# Side-chain swaps in a minibinder against an aldehyde-activating protein

The target is an aldehyde-activating protein from Pseudomonadota, or possibly one domain of it.

Target sequence: MLQGRCHCGSIRFHMPDRAFAAAVCYCGDCSRHSGAPMLAWAMVPEDAVSISGEPKIYHSSADGRRHFCGSCGTGLFFTNALLTQRGMMQVRIMALDEPQAISPKIQVQMAERVDWVASVAALPGFERFPE

Starting minibinder sequence: QNQEEIEVIKIIIAALKEVEKYLEDILEMLYEELEEGGPESEEEMRELEEIIEEYEDELQIVRAIIMYLEMRLYQKQNQ

Predicted structure:
Amino acid sequence: MLQGRCHCGSIRFHMPDRAFAAAVCYCGDCSRHSGAPMLAWAMVPEDAVSISGEPKIYHSSADGRRHFCGSCGTGLFFTNALLTQRGMMQVRIMALDEPQAISPKIQVQMAERVDWVASVAALPGFERFPE
Amino acid sequence: QNQEEIEVIKIIIAALKEVEKYLEDILEMLYEELEEGGPESEEEMRELEEIIEEYEDELQIVRAIIMYLEMRLYQKQNQ
């Protein structure tokens, strides 16, 4: 079982060691809600996820539900009608204590990717903050 | 037309589900080989584990594509 939490720790969860599917999403809803240019999602059976604490739910569209910590704002899960019908949910990979345990396998909504994301690796880089 | 798109998506999903089943069947056979002790050579065991990982990656990719296509299909049929 992999462990994860919101930033403040008031919401904690466990999920399986392997995801059913894993993807990066660039859609505008993901980026506006998070403030990040992409989000990494692990799709898992919802009955295999154990949650401690009470996420708040933002109705981001008629069907989309974004679960987040009301205390610190960390986004944690995503659900919609089809996922629920299939007994599935999505978990933010970066909410895992060890996010490297789940690697995304595809990219979706690349049509909405902000142009500069493709060039990030070419920017001047510093191992830590510049000195 | 929207109905024509729905039928094309359904055909693609059906084809991908056949690939999913094929990958699942292959992985089941490879997992059974591991349960039976696998090859005795360390090199052959490492090769078996690498092949399993490759099929697991392919299965995850196929499953992700199916689920996002199914979400798109659901949206078109209910919106």

Every structure and every effect on binding described here is a computational prediction, not a measurement.

## Q60->L, I61->V and E70->N

The starting design is the current lead, and this mutant alters its second helix. Binder Q60 hydrogen-bonds to the backbone of target A19 and rests against K105, binder I61 contacts target K105 and I106, and binder E70 forms a salt bridge with target R86.

Predicted binding is greatly reduced, with no reliable docking arrangement. Leucine cannot make the side-chain hydrogen bond, valine is shorter than isoleucine, and asparagine has no charge. Any of these losses could matter.

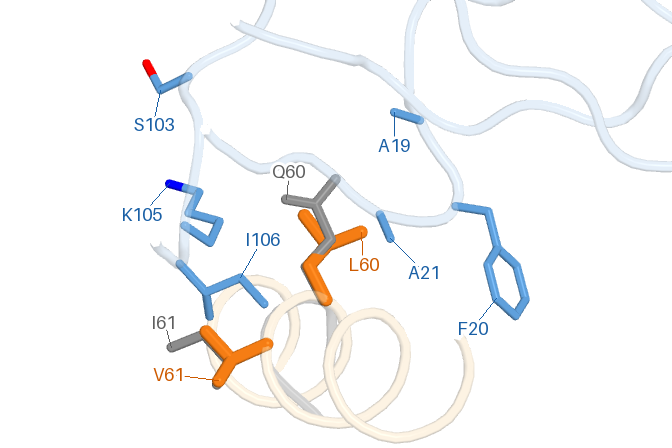
Q60->L and I61->V near target A19, K105 and I106, with old side chains gray, new ones orange and target residues blue. Throughout, dashed lines are the polar contacts of just the one model drawn; the text goes by what most predictions agree on, which may be fewer bonds.

## E20->L, I61->E and M71->W

Binder E20, in the first helix, only grazes target F20. Binder I61 lies against target K105 and I106, and binder M71 against target L82 and L83.

The swaps greatly reduce predicted binding. Binder L20 finds no lasting partner, while E61 keeps the old neighbors but puts a charge beside nonpolar target I106. Binder W71 meets target N80 and L82 but misses L83, and binder Y74 loses target A81. Both the charge and the bulky ring are plausible liabilities.

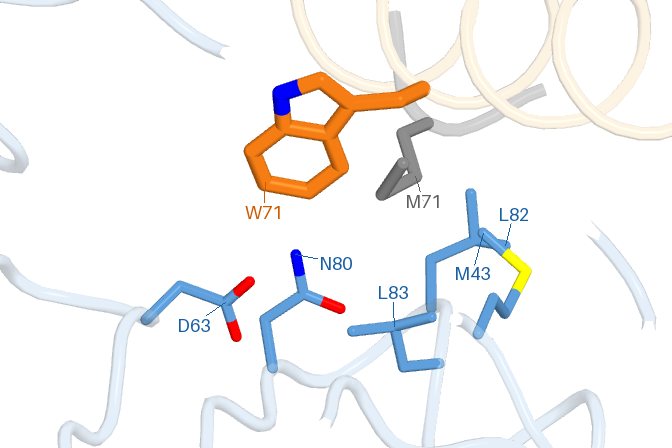
M71->W beside target N80, L82 and L83.

## A64->V

Binder A64 sits against target I106, and exchanging it for valine reduces predicted binding.

Valine still touches I106, but its neighbors shift. Binder Q60 trades its hydrogen bond to the target backbone at A19 for one at A22, binder I61 loses target K105, and binder Y68 loses target A23. The branched side chain probably needs more room than this spot offers.

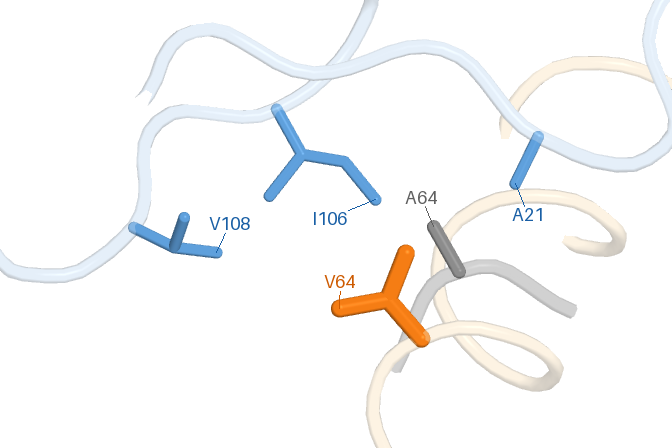
A64->V with target A21, I106 and V108.

## Q60->W, I65->F and E70->K

Binder Q60 engages the target's A19 backbone and K105, binder I65 touches target I106, and binder E70 pairs with target R86.

Predicted binding is sharply reduced, and the complex cannot be modelled with confidence. Lysine would face a like charge in R86, and the new rings may crowd the interface, but these effects cannot be separated.

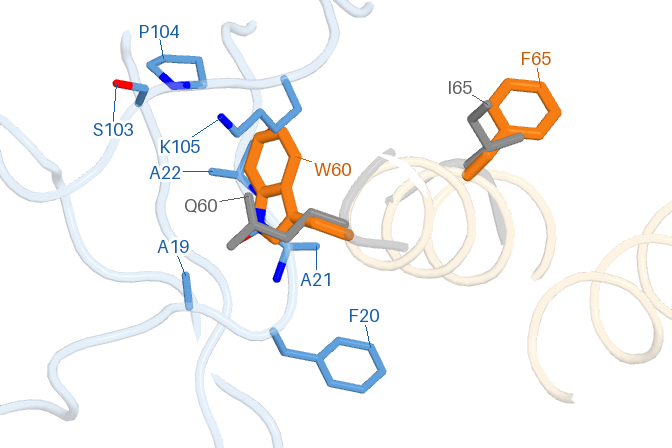
Q60->W and I65->F near target A19, A21 and K105, with the mutant laid onto the earlier design's pose.

## Q60->M, M67->I and Y68->M

Binder Q60 contacts target A19 and K105, and binder M67 reaches target M43, L83 and R86. Binder Y68 covers target A23 and V108 and hydrogen-bonds to Q90.

The result is a large reduction in predicted binding. Binder M60 lies along target A21, A22 and K105 without the backbone bond. Binder I67 misses target L83, while binder M68 touches target I106 and V108 but gives up A23 and Q90. Losing the tyrosine's ring and hydroxyl may be costly, as may the shorter reach at 67.

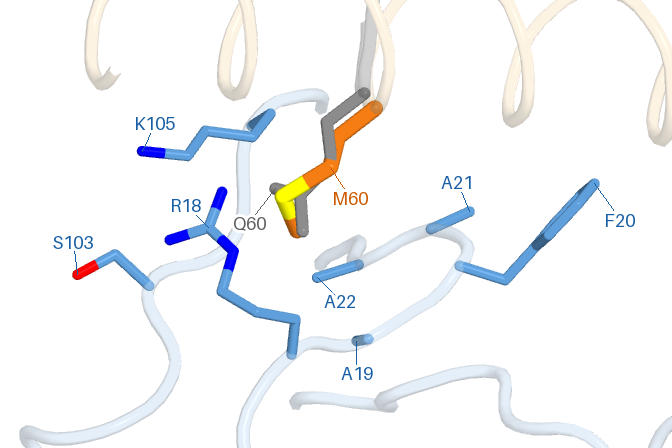
Q60->M among target A19, A21, A22 and K105.

## E56->D, I61->W and Y68->I

Binder E56 forms a salt bridge with target R18. Binder I61 contacts target K105 and I106, and binder Y68 meets target A23, V108 and Q90.

Predicted binding is much reduced, and no dependable placement emerges. Aspartate keeps the charge on a shorter arm, tryptophan adds considerable bulk, and isoleucine cannot hydrogen-bond to Q90. Each could contribute.

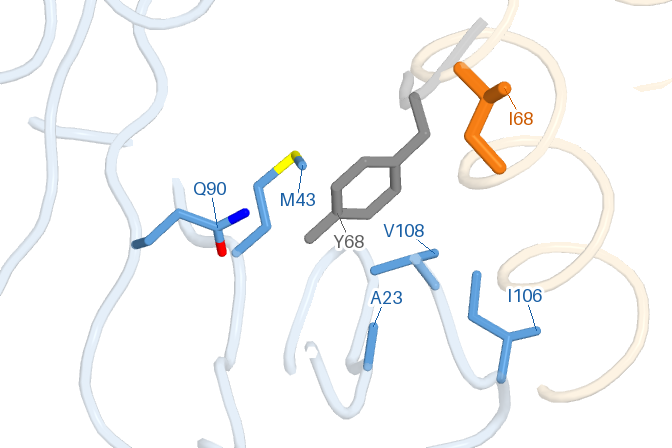
Y68->I with target A23, Q90 and V108.

## Y74->M

Binder Y74, toward the end of the second helix, leans on target A81 and L82. With methionine here, predicted binding is essentially unchanged.

Binder M74 keeps the contact with L82 and lets go of A81, suggesting that a flexible nonpolar chain serves about as well as a ring at this edge. The starting design remains the current lead.

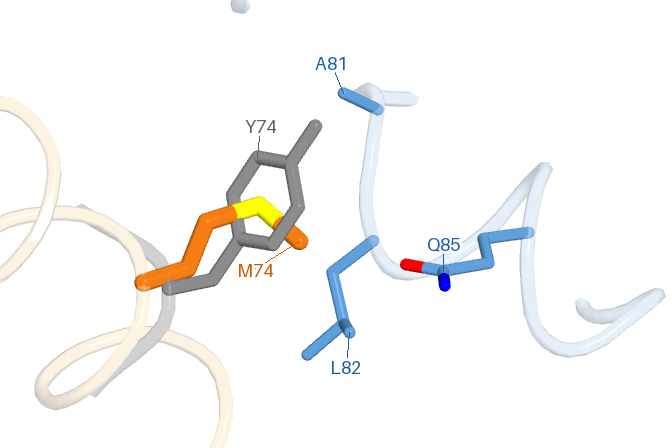
Y74->M beside target A81, L82 and Q85.

## R63->N

Binder R63 rests against target F20. Swapping it for asparagine improves predicted binding.

Binder N63 preserves that contact and adds a hydrogen bond to the F20 backbone. A short amide seems well placed to reach a main-chain group that the long arginine does not engage. The swap is carried forward in the current lead.

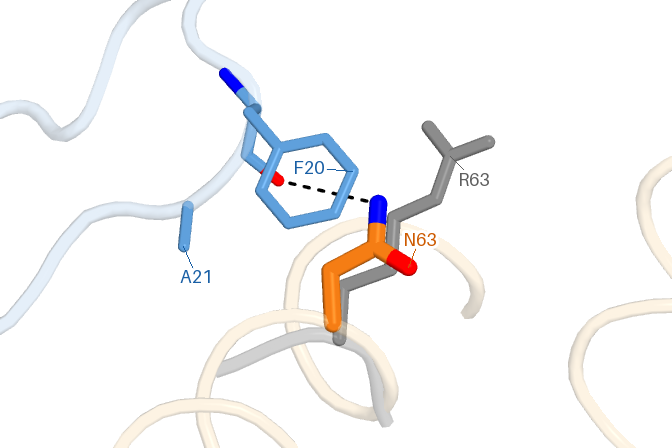
R63->N next to target F20 and A21.

## Q60->M

Binder Q60, which hydrogen-bonds to the target's A19 backbone and touches K105, is now changed alone. Predicted binding stays about the same.

Methionine lies against both target residues without the hydrogen bond, and binder I65 picks up a contact with target I106. Nonpolar contact from a similarly long, unbranched chain apparently offsets the lost bond. The current lead keeps Q60.

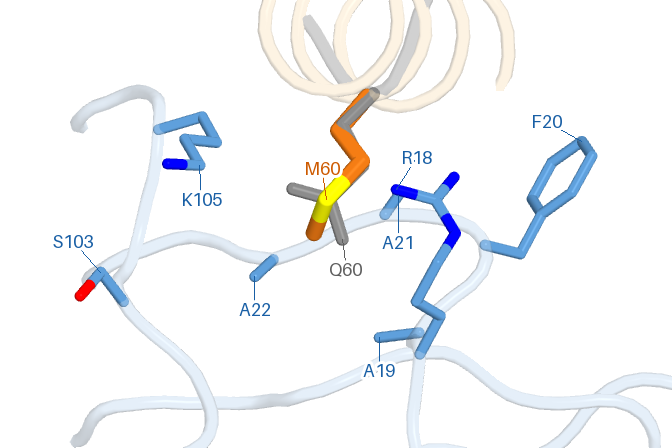
Q60->M with target A19, A21 and K105.

## I61->M, A64->F and Y68->R

Binder I61 and A64 both touch target I106, and I61 also meets K105. Binder Y68 spans target A23, V108 and Q90.

This mutant shows greatly reduced predicted binding and no trustworthy bound structure. Phenylalanine probably overfills a position where even valine is unfavorable, and arginine brings charge to a largely nonpolar patch. Neither is tested alone.

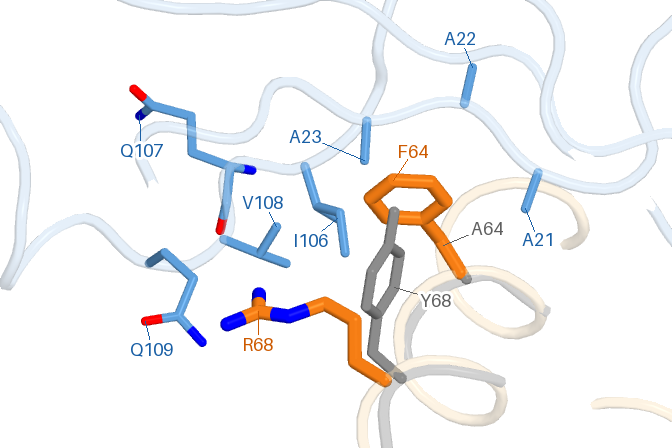
Y68->R and A64->F near target A23, I106 and V108, with the mutant laid onto the earlier design's pose.

## E56->K, I61->T and N63->K

Binder E56 pairs with target R18, binder I61 contacts target K105 and I106, and binder N63 hydrogen-bonds to the target's F20 backbone.

Predicted binding is reduced by a wide margin, leaving the binder's position uncertain. The added lysines may be repelled by a surface that already carries R18 and K105. The mutant also gives up the amide at 63 and some nonpolar surface at 61.

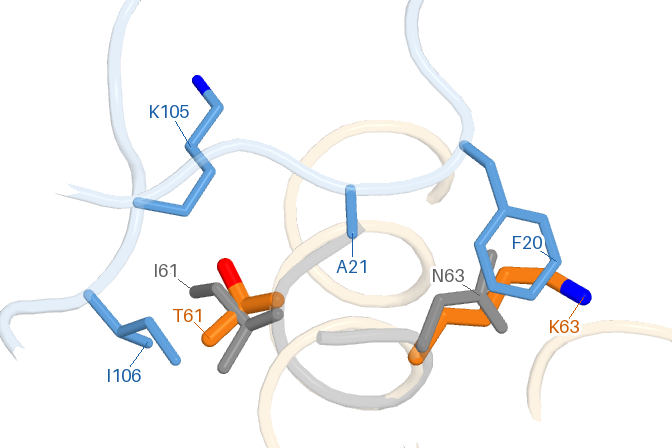
I61->T and N63->K near target F20, K105 and I106.

## E20->T, Q60->F and N63->M

Binder E20 brushes target F20, while binder Q60 and N63 hydrogen-bond to the target backbone at A19 and F20, respectively.

A large reduction in predicted binding follows, with no convincing model of the complex. Neither phenylalanine nor methionine can reproduce those bonds. Since the bond at 60 appears dispensable, the ring's bulk or the loss of N63 seems a likelier cause.

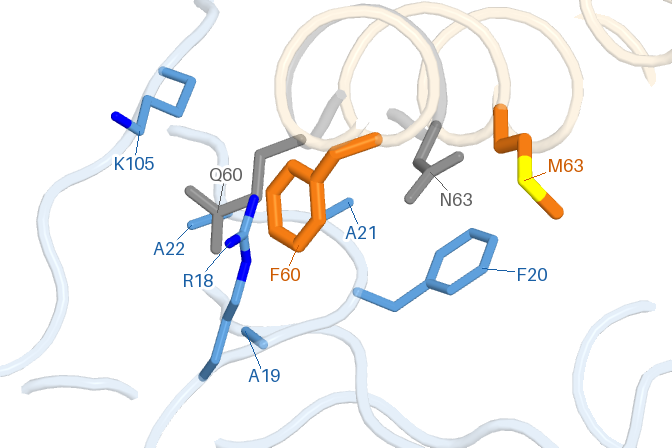
Q60->F and N63->M near target A19, F20 and K105.

## E70->Q

Binder E70 forms a salt bridge with target R86. Glutamine, similar in shape but neutral, reduces predicted binding.

Binder Q70 still hydrogen-bonds to R86, though binder Y68 loses its contact with target A23. The comparison suggests that the negative charge itself is valuable and that a neutral hydrogen bond only partly replaces it.

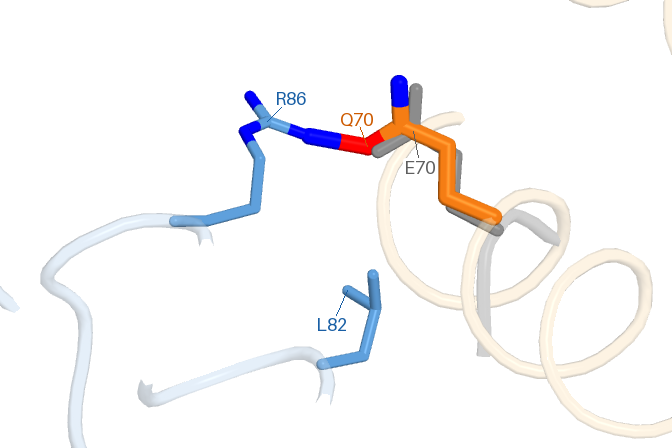
E70->Q with target R86 and L82.

## Y31->R, I61->Q and M67->R

Binder Y31, in the first helix, makes only glancing contact with target R18. Binder I61 meets target K105 and I106, and binder M67 now lies against target F20, M43 and R86.

Predicted binding is strongly reduced, and the modelled docking is unreliable. Both new arginines would sit near target arginines, and polar groups replace nonpolar ones at 61 and 67. Repulsion and poorer nonpolar contact are both possible explanations.

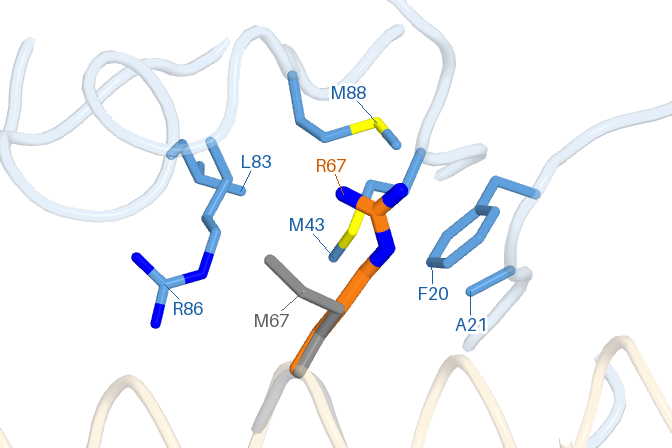
M67->R near target F20, M43 and R86, with the mutant laid onto the earlier design's pose.

## M71->F

Binder M71 nestles against target L82 and L83. Phenylalanine keeps the position nonpolar, and predicted binding is reduced.

The ring touches L82 but misses L83, as tryptophan does. Binder M67, Y68 and Y74 also lose target F20, A23 and A81, respectively. Flexible methionine probably fits against the leucines in a way that a rigid ring cannot match without disturbing its neighbors.

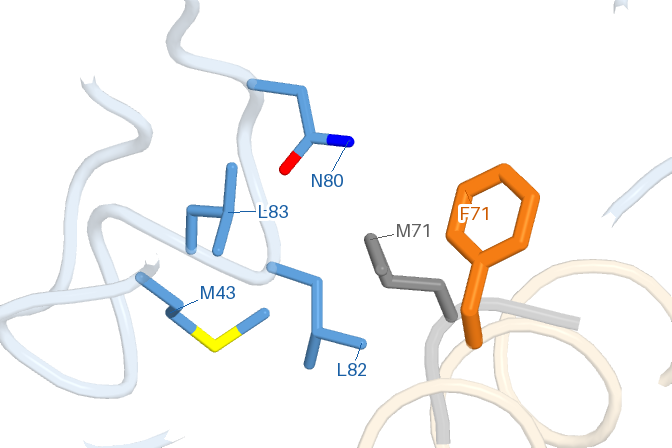
M71->F beside target N80, L82 and L83.

## E20->Q, E56->Y and A64->G

Binder E20 skims target F20, binder E56 lies against target R18 in a salt bridge, and binder A64 touches target I106. Together, the swaps improve predicted binding.

Binder Q20 remains marginal. Binder Y56 rests against target R18, and binder E53 takes over the salt bridge. Binder G64 only lightly contacts target A21 and I106, while binder Y68 now reaches I106.

The arginine may benefit from having both an aromatic and an acidic partner, and glycine may let the helix settle closer, but no swap can be credited individually. All are carried into the current lead.

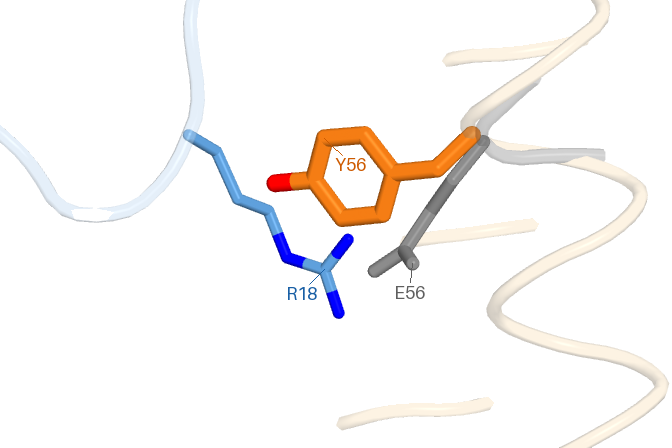
E56->Y beside target R18.

## Q60->M with Q20, Y56 and G64

In the current lead, binder Q60 still hydrogen-bonds to the target's A19 backbone and touches K105. Methionine leaves predicted binding effectively unchanged.

Binder M60 spreads over target A19, A21, A22 and K105. Once more, nonpolar contact seems to balance the missing hydrogen bond, and Q60 is retained.

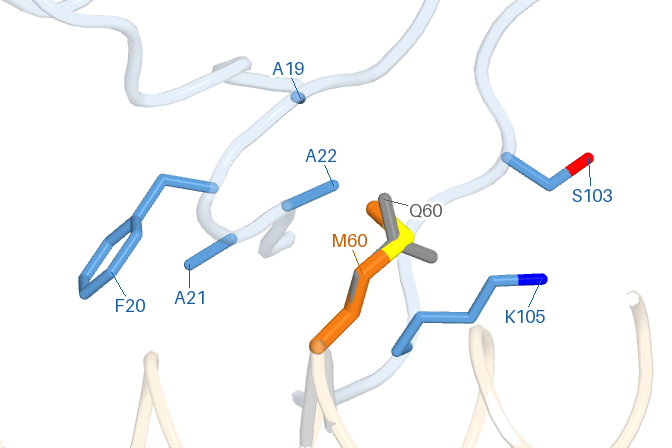
Q60->M among target A19, A21, A22 and K105.

## D57->L, M67->N and M71->R

Binder D57 forms a salt bridge with target K105. Binder M67 contacts target F20, M43 and R86, and binder M71 contacts target L82 and L83.

Predicted binding is heavily reduced, and no credible bound arrangement is found. The mutant removes a charge pair and presents polar groups to a mostly nonpolar surface, either of which could explain the result.

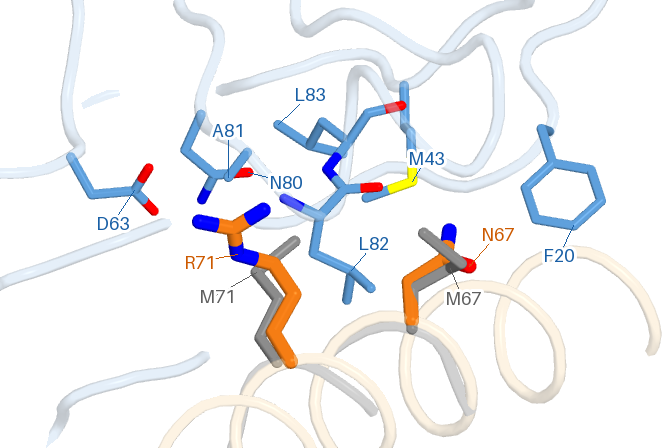
M67->N and M71->R near target M43, L82 and L83, with the mutant laid onto the earlier design's pose.

## The final design

The best design combines R63->N with E20->Q, E56->Y and A64->G. Its predicted binding is greatly improved over the start, and its interface is modelled with confidence.

Final sequence: QNQEEIEVIKIIIAALKEVQKYLEDILEMLYEELEEGGPESEEEMRELEEIIEEYYDELQIVNGIIMYLEMRLYQKQNQ

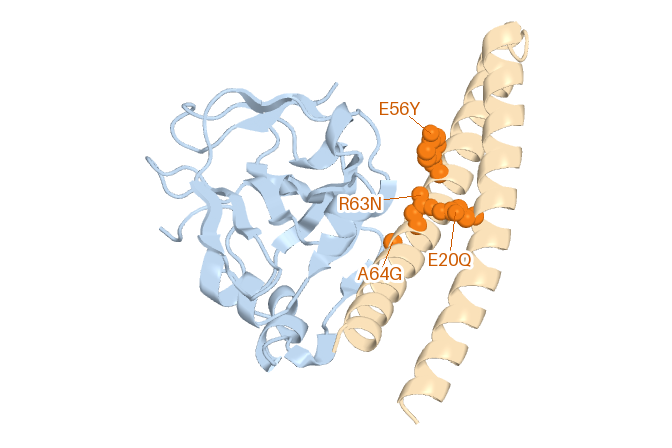
The final complex, with the target pale blue, the binder pale orange and side chains that differ from the start as orange spheres.

## What this target wants from a binder

The predictions favor a helix with a nonpolar center and acidic partners for the target's basic residues. Binder E53, D57 and E70 pair with target R18, K105 and R86, with direct evidence for the charge only at 70. Binder Y56 also meets R18, and the short amide of N63 is favored for the target's F20 backbone.

In the center, the models favor flexible methionine at binder 71 against target L82 and L83, and a very small residue at binder 64 near target I106. Binder I61 lies against target K105 and I106, M67 against F20, M43 and R86, and Y68 against A23, I106 and V108 with a hydrogen bond to Q90. These seem worth keeping, though they are only ever changed alongside other residues. Binder 60 accepts glutamine or methionine, and 74 accepts tyrosine or methionine.

The predictions argue against extra bulk at 64, rings at 71 and loss of the acid at 70. More tentatively, they disfavor positive charges facing the target's basic residues and polar replacements at 61, 67 and 71.